# Reading side-chain swaps in an antibody against the TFIIS N-terminal domain

The target is the N-terminal domain of bovine transcription elongation factor A protein 1 (TFIIS). The site is mostly helical and mixes hydrophobic side chains with charged ones. All structures and binding outcomes here are computed, and none has been tested by experiment.

Target sequence: DEVIRIAKKMDKMVQKKNAAGALDLLKELKNIPMTLELLQSTRIGMSVNAIRKQSTDEEVTSLAKSLIKSWKKLLDGP

Starting antibody Fv: VH: QVQLVQSGAEVKKPGASVKVSCKASGYNSYFVEIHWVRQAPGQGLEWIGYIPLSNGKPYYNQKFKNRVTMTRDTSTSTAYMELSRLRSEDTAVYYCARSPGAELPGGYYFDIWGQGTTLTVSS VL: DIQMTQSPSSLSASVGDRVTITCKASQSLLERQSYLLNWYQQKPGKAPKLLIYAADDLASGVPSRFSGSGSGTDFTLTISPVQAEDFATYYCQQGLEPPLTFGAGTKLELK

Modelled complex:
């Protein structure tokens, strides 16, 4: 699935410390309508958080944080 | 609005059992864990265990394993904790708390707490 | 089991002060780039309230005068500037693995 492929690429960006590559992947993810089921099956939340914690690039950390925040809101319902 | 509402205060004698309820509202209960934490008077916080609402398979602090049972009712979005063979040192406020499930980062943290249920165990 | 040692047990401060509270874990709290240490505030007769999770992530609705830092086994909660509503007891908690464990608490009192 595309989300699983993105998660694997993000894990490589953490290993390589590649901020530009991480940012591109985060932008791709922003366009995917996320659900709790997808978060559970793909574990993408963990990959995004690893990028957020590693990076010193403000644009990367800001976008990663925004995505995680939006996904946590899914627990709160409509 | 997201809330956890617990059952009311209980007074019990040693050797009895107590069952405390924790009703969740305003969120998708399938993907959360309900944890139970107690606080004896003037003391700190002690974790008892948790139950994922998705599968109902609890995990207990070994200290309580032989005396505690945690269950849930998905139709009412309610979790329960039953503590048996009560002793005076079980006197405490018992809290339920929500932790996001494993699908979200951050490990085990408690972002929503119930109001607490006071249990008094005395002869 | 992971033991959490919190210090000081109490401290006094005035409104406007900067205070720090420390928490030490008996082993590293690292998981995938995150240190899974949480901070809670508790006022008498009330449930604890989450302030910080994952060492330095501010919980929703918590004022920015609260901040968390640290890594490995050593963590700090900072309140700057202290406000009147901040006089309370603070607990750290490791979120890495069951059994989940808390520090003994730090009572912040008005000087």
């Amino acid at each position: 699935d595309e989300v699983i492929r993105i998660a694997k690429k993000m894990d490589k960006m953490v290993q390589k410390k590649n901020a530009a590559g991480a940012l591109d992947l985060l932008k791709e993810l922003k366009n995917i309508p996320m659900t709790l089921e997808l978060l559970q099956s793909t574990r993408i939340g963990m990959s995004v958080n690893a990028i957020r914690k590693q990076s010193t690039d403000e644009e990367v950390t800001s976008l990663a944080k925004s995505l995680i925040k939006s996904w946590k809101k899914l627990l709160d319902g409509p | 609005q997201v809330q956890l509402v617990q059952s009311g205060a209980e007074v019990k004698k040693p050797g009895a059992s107590v069952k405390v309820s924790c009703k969740a509202s305003g969120y998708n209960s399938y993907f959360v864990e309900i944890h139970w934490v107690r606080q004896a008077p003037g003391q700190g916080l002690e974790w008892i265990g948790y139950i994922p609402l998705s599968n109902g398979k609890p995990y207990y602090n070994q200290k309580f394993k032989n005396r505690v049972t945690m269950t849930r009712d998905t139709s009412t979005s309610t979790a329960y904790m039953e503590l048996s063979r009560l002793r005076s040192e079980d006197t405490a406020v018992y809290y339920c708390a929500r932790s996001p499930g494993a699908e979200l980062p951050g490990g085990y943290y408690f972002d929503i707490w119930g109001q607490g249920t006071t249990l008094t165990v005395s002869s | 089991d992971i033991q959490m040692t919190q210090s000081p047990s109490s401290l006094s401060a005035s409104v406007g002060d900067r205070v720090t509270i420390t928490c030490k874990a008996s082993q590293s709290l690292l998981e995938r780039q995150s240190y899974l240490l949480n901070w809670y505030q508790q006022k008498p007769g009330k449930a604890p309230k989450l302030l910080i999770y994952a060492a330095d992530d501010l919980a929703s609705g918590v004022p920015s005068r609260f901040s968390g830092s640290g890594s490995g086994t050593d963590f700090t909660l900072t309140i700057s500037p202290v406000q009147a509503e901040d006089f309370a007891t603070y607990y750290c908690q490791q979120g890495l693995e069951p059994p989940l464990t808390f520090g003994a608490g730090t009572k912040l009192e008005l000087k």

Antibody residues are marked HC (heavy chain) or LC (light chain), and unmarked residues belong to the target. Numbering is sequential along each chain.

In the starting model, the third heavy-chain loop, CDR-H3, lies against target Leu39, Ile68, Trp71 and Leu75, while light-chain aspartates pair with target Arg52 and Lys53. This antibody is the first running best, and each design is built on the running best of the moment.

## 1. HC L53Q, HC A102G and LC A59E

Computed against the start, HC L53Q, HC A102G and LC A59E are strongly positive for binding. This design becomes the running best.

In CDR-L2, LC Ala59 has no steady contact, whereas LC Glu59 forms a salt bridge with target Lys72. HC Gln53 in CDR-H2 just reaches Gln40, and HC Gly102 keeps the alanine's backbone hydrogen bond to Arg43. Nearby, HC Phe31 gains contact with Gln40, while HC Asn28 lets go of Leu36 and Leu75. The new charge pair plausibly helps, but the credit belongs to the swaps as a group.

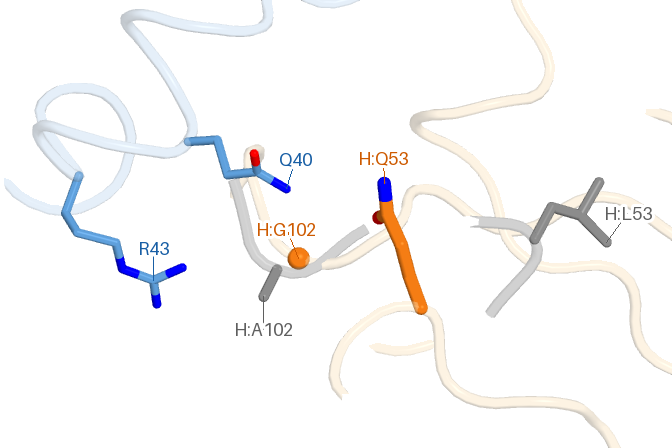
HC A102G and HC L53Q beside target Gln40 and Arg43, with old side chains in gray, new ones in orange and target residues in blue. Throughout, dashed lines are the polar contacts of just the one model drawn; the text goes by what most predictions agree on, which may be fewer bonds.

## 2. LC Q33T

Given LC Q33T, the model expects essentially unaltered binding, and the running best stays.

LC Gln33 in CDR-L1 rests against target Lys53, and the shorter threonine rests against Ala50 instead. HC Tyr109 and LC Tyr53 also form hydrogen bonds to Lys72. Contacts can evidently be rearranged without any net predicted benefit.

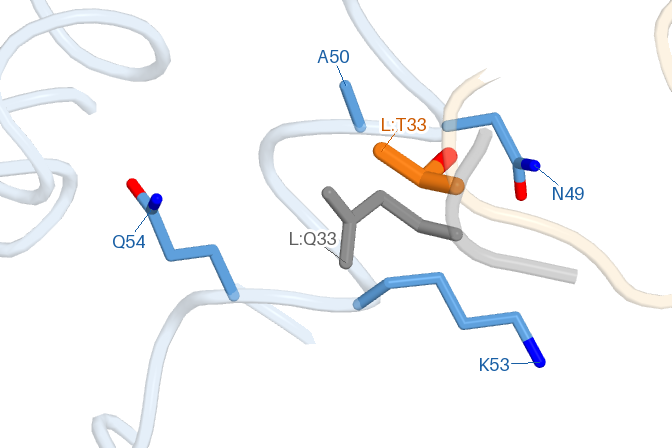
LC Q33T with target Asn49, Ala50, Lys53 and Gln54.

## 3. HC V32L

With HC V32L, predicted affinity for the target decreases, so the valine is kept.

HC Val32 in CDR-H1 grazes target Leu75, but the larger leucine makes no steady contact. HC Tyr27 loses Asp76 and HC Phe31 loses Glu37, although other contacts form. Valine's compact, branched shape may matter mainly for how it seats the loop.

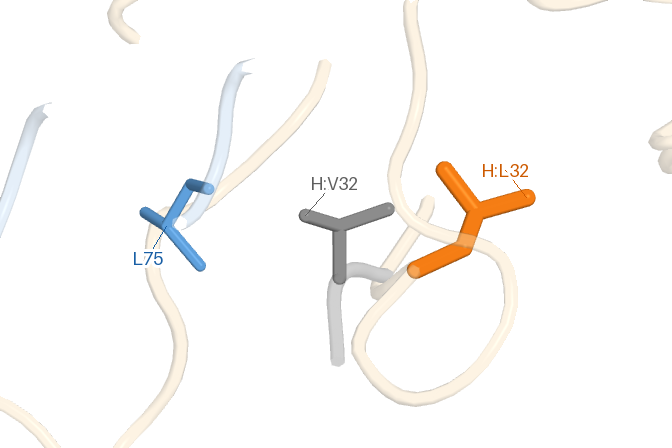
HC V32L next to target Leu75.

## 4. HC F31R, HC G102N and LC D57Q

Relative to the running best, HC F31R, HC G102N and LC D57Q greatly weaken the predicted association. None is carried forward.

Beforehand, HC Phe31 covers target Leu36, Glu37 and Gln40, HC Gly102 bonds to Arg43 through its backbone, and LC Asp57 pairs with Arg52. The altered antibody cannot be placed reliably, so its contacts are unknown. Losing an aromatic face, a flexible glycine or a negative charge could each be costly.

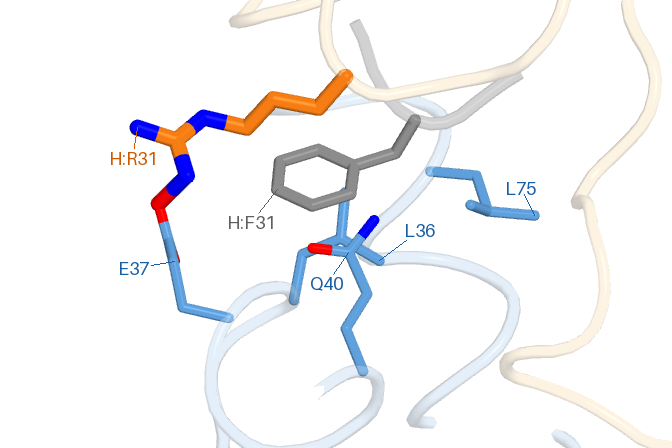
HC F31R with target Leu36, Glu37, Gln40 and Leu75.

## 5. HC E103I, LC R32Q and LC Q33G

Grafting HC E103I, LC R32Q and LC Q33G onto the running best leaves its modelled grip about the same. The swaps are set aside.

HC Ile103 in CDR-H3 meets target Leu39 and Gln40, just as the glutamate does. In CDR-L1, packing against Met46 and Lys53 fades to glancing contact. The swaps may each be neutral, or a gain in one loop may offset a loss in the other.

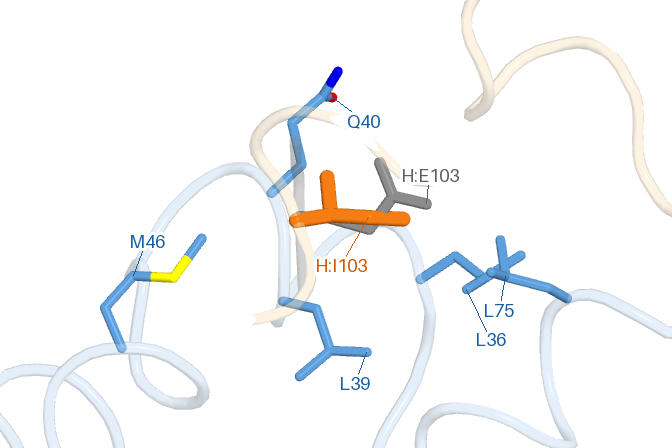
HC E103I among target Leu36, Leu39, Gln40, Met46 and Leu75.

## 6. HC L104W

The computed effect of HC L104W is negative for binding, and the leucine stays.

HC Leu104 sits against target Trp71, Lys72 and Leu75. Tryptophan keeps these partners and adds Leu39, but HC Glu103 loses Leu39 and HC Gly102 loses its hydrogen bond to Arg43. The bulky ring seems to gain its reach by displacing its neighbours in CDR-H3.

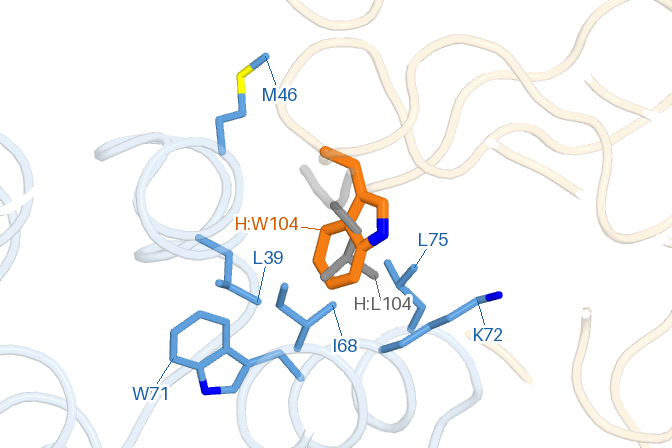
HC L104W with target Leu39, Ile68, Trp71, Lys72 and Leu75.

## 7. HC E103L

Given HC E103L, the model expects improved binding. This design is the new running best.

Leucine retains the glutamate's contacts with target Leu39 and Gln40 and extends to Leu36 and Leu75. A nonpolar side chain probably suits this leucine-rich patch better than a carboxylate, which is costly to shield from water. Isoleucine in design 5 shows no such added reach, so shape may matter too, although its accompanying swaps blur the comparison.

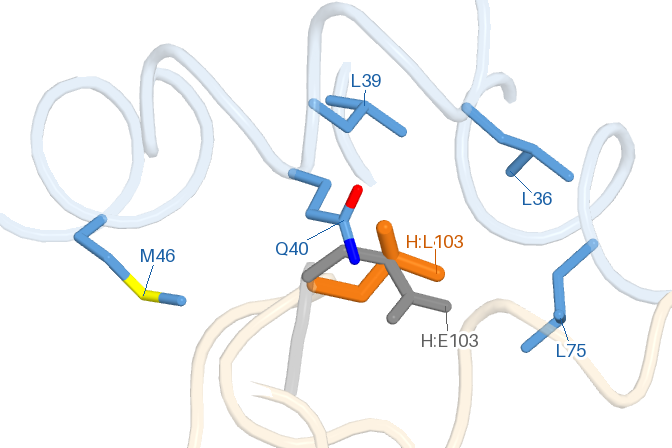
HC E103L among target Leu36, Leu39, Gln40, Met46 and Leu75.

## 8. HC F31Y

With HC F31Y, affinity is predicted to stay put, and the phenylalanine is retained.

Either ring lies across target Leu36, Glu37 and Gln40. The added hydroxyl finds no hydrogen-bond partner on the target, which suggests that the shared aromatic face does the work.

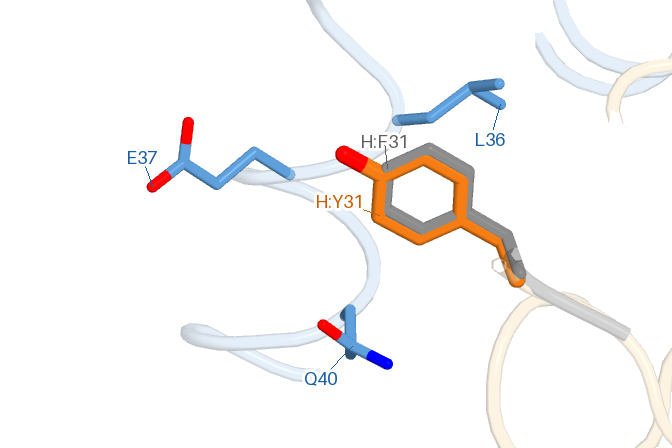
HC F31Y beside target Leu36, Glu37 and Gln40.

## 9. HC G101F

Relative to the running best, HC G101F slightly strengthens the predicted association. The swap is carried forward.

HC Gly101 in CDR-H3 has no steady contact, and phenylalanine only brushes target Arg43. Meanwhile, HC Leu103 loses contact with Leu75. These changes do not readily explain the small gain.

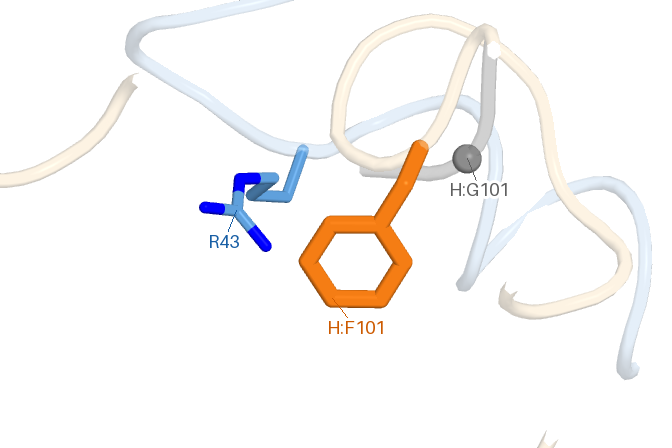
HC G101F near target Arg43.

## 10. LC D57E

Grafting LC D57E onto the running best leaves its predicted grip essentially unchanged, so the aspartate stays.

Either acid forms salt bridges from CDR-L2 to target Arg52 and Lys53. Those long, flexible partners can presumably accommodate the extra methylene as long as the negative charge remains.

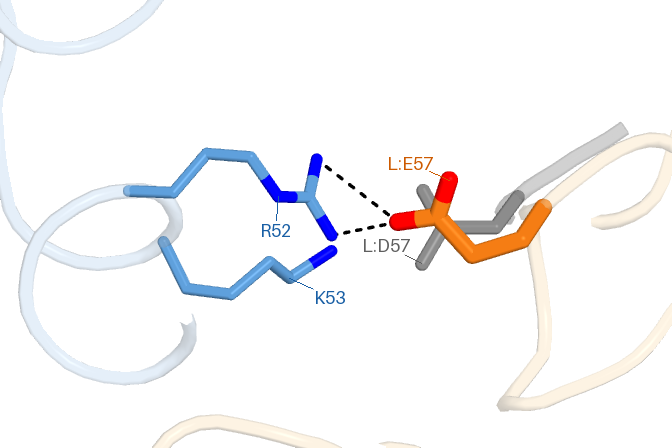
LC D57E with target Arg52 and Lys53.

## 11. LC Q33G

Computed on its own against the running best, LC Q33G is flat for binding and is not kept.

LC Gln33 now lies against target Val14 and Ala50. Glycine gives up that packing and only skims Lys53, which also loses its salt bridge with LC Asp57. Together with the threonine result, this suggests that the glutamine contributes little despite touching the target.

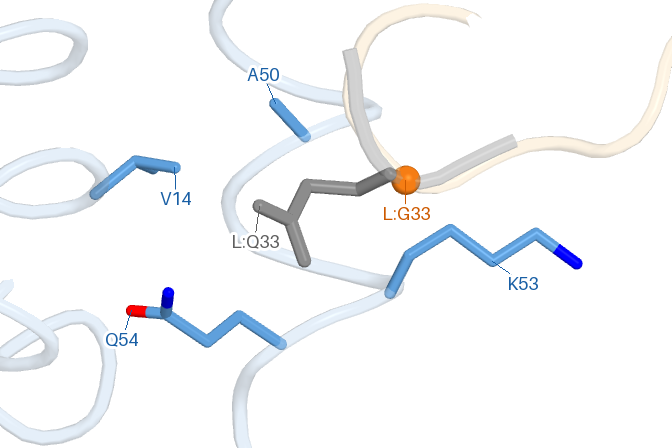
LC Q33G with target Val14, Ala50, Lys53 and Gln54.

## 12. LC R32Y

Given LC R32Y, the model expects much the same binding, and the arginine remains.

LC Arg32 forms a salt bridge with target Asp11, leans on Met46 and hydrogen-bonds to Ser47. Tyrosine instead hydrogen-bonds to Asp11 and meets Val14 and Ala50. The new nonpolar contact may compensate for the lost charge pair.

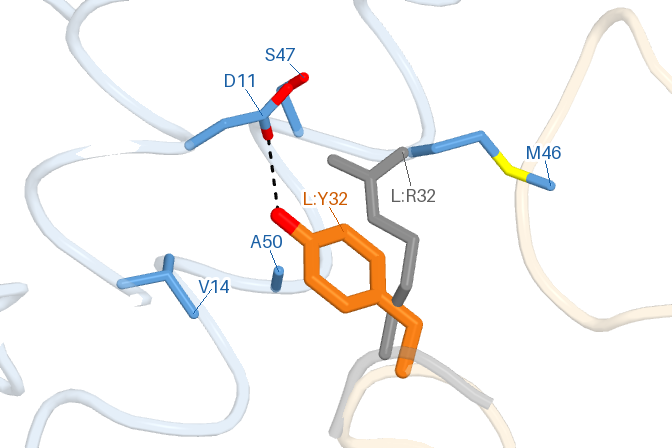
LC R32Y among target Asp11, Val14, Met46, Ser47 and Ala50.

## 13. HC G26H, HC L104D and LC R32E

With HC G26H, HC L104D and LC R32E, predicted affinity falls sharply. The running best stands.

The model gives no trustworthy arrangement of this complex, so only the old contacts offer clues. HC Gly26 grazes target Asp76, HC Leu104 lies against Trp71 and Lys72, and LC Arg32 pairs with Asp11. Aspartate would put a charge where leucine packs, and glutamate would face another acid. Both are plausible penalties, but neither can be separated from the other or from the histidine.

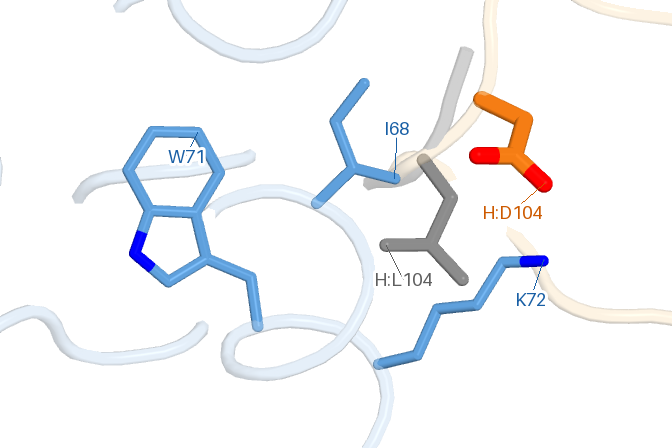
HC L104D with target Ile68, Trp71 and Lys72.

## 14. HC P105S, LC R32L and LC D56N

Relative to the running best, HC P105S, LC R32L and LC D56N greatly weaken the modelled association. All are dropped.

HC Pro105 fits against target Gly45, Asn49 and Ile68, whereas serine makes only faint contact with Met46 and Asn49. LC Leu32 gives up the arginine's polar links to Asp11 and Ser47, and LC Asn56 reduces a salt bridge with Lys53 to a hydrogen bond. Losing proline's packing and rigidity along with these charge pairs probably loosens several loops at once.

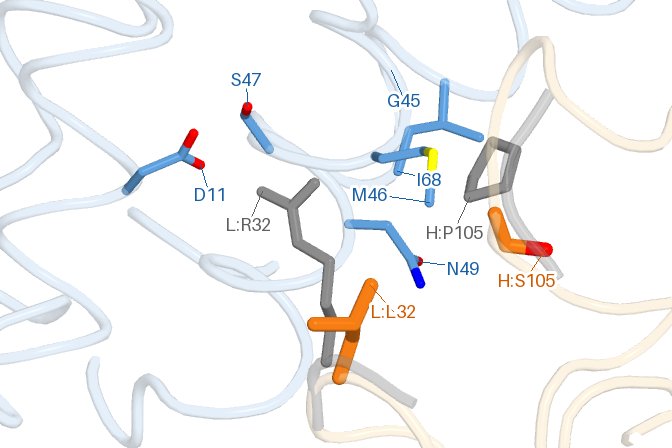
HC P105S and LC R32L with target Asp11, Gly45, Met46, Ser47, Asn49 and Ile68.

## 15. HC N28I, LC E31Y and LC R32M

Grafting HC N28I, LC E31Y and LC R32M onto the running best leaves its expected grip about the same. They are not adopted.

HC Ile28 loses the asparagine's contact with target Leu36 and its backbone hydrogen bond to Leu75. LC Met32 keeps only Met46. In exchange, LC Tyr31 hydrogen-bonds to Arg43, where the glutamate merely brushes Met46, and HC Tyr27 shifts from Leu75 to Asp76, Gly77 and Pro78. Gains and losses appear to cancel.

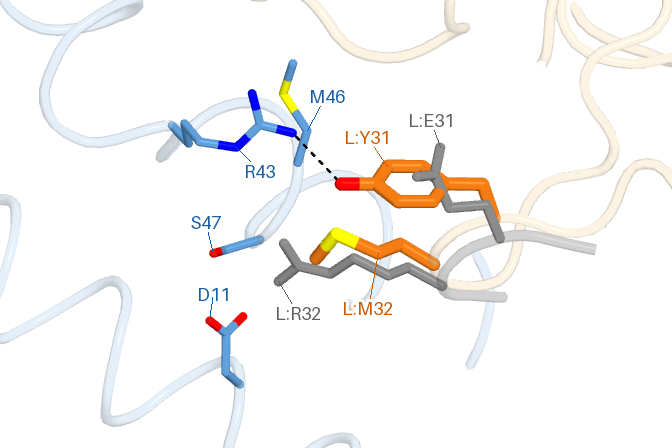
LC R32M and LC E31Y with target Asp11, Arg43, Met46 and Ser47.

## The best design and what the target wants

Design 9 is the overall best, with far better predicted binding than the start. It carries HC L53Q, HC G101F, HC A102G, HC E103L and LC A59E, and its interface is modelled with confidence.

Final sequence: VH: QVQLVQSGAEVKKPGASVKVSCKASGYNSYFVEIHWVRQAPGQGLEWIGYIPQSNGKPYYNQKFKNRVTMTRDTSTSTAYMELSRLRSEDTAVYYCARSPFGLLPGGYYFDIWGQGTTLTVSS VL: DIQMTQSPSSLSASVGDRVTITCKASQSLLERQSYLLNWYQQKPGKAPKLLIYAADDLESGVPSRFSGSGSGTDFTLTISPVQAEDFATYYCQQGLEPPLTFGAGTKLELK

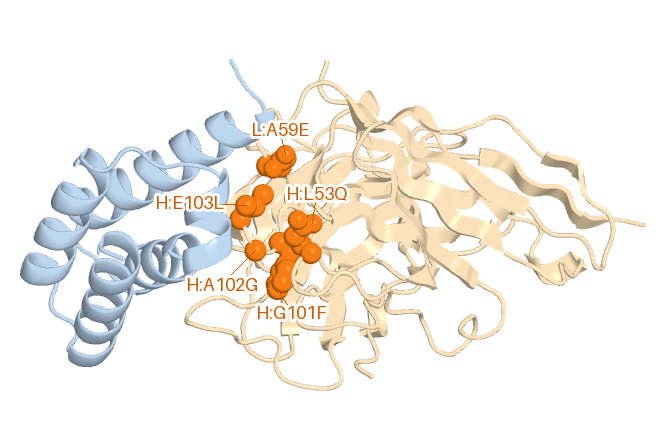
The final complex, with the target in pale blue, the antibody in pale orange and side chains that differ from the start as orange spheres.

The predictions favor a nonpolar CDR-H3 of the right size: HC Leu103 against target Leu39 and Gln40, HC Leu104 against Trp71 and Lys72, and HC Pro105 against Gly45, Asn49 and Ile68. HC Phe101 adds a little. In CDR-H1, they favor an aromatic ring at HC 31 and valine over leucine at HC 32. HC Gln53, HC Gly102 and LC Glu59 are supported only as a set, and the last of these is not among the final model's steady contacts.

Complementary charges surround this core. LC Asp56 and either acid at LC 57 face the basic patch of Arg52 and Lys53, HC Asp111 pairs with Lys72, and HC Arg98 pairs with Asp76. CDR-L1 is more permissive, accepting tyrosine at LC 32 and threonine or glycine at LC 33.

The predictions argue against extra bulk at HC 32 or HC 104. They most strongly disfavor combinations that put charged or polar side chains at HC 31, HC 104 or HC 105 while also removing light-chain salt bridges.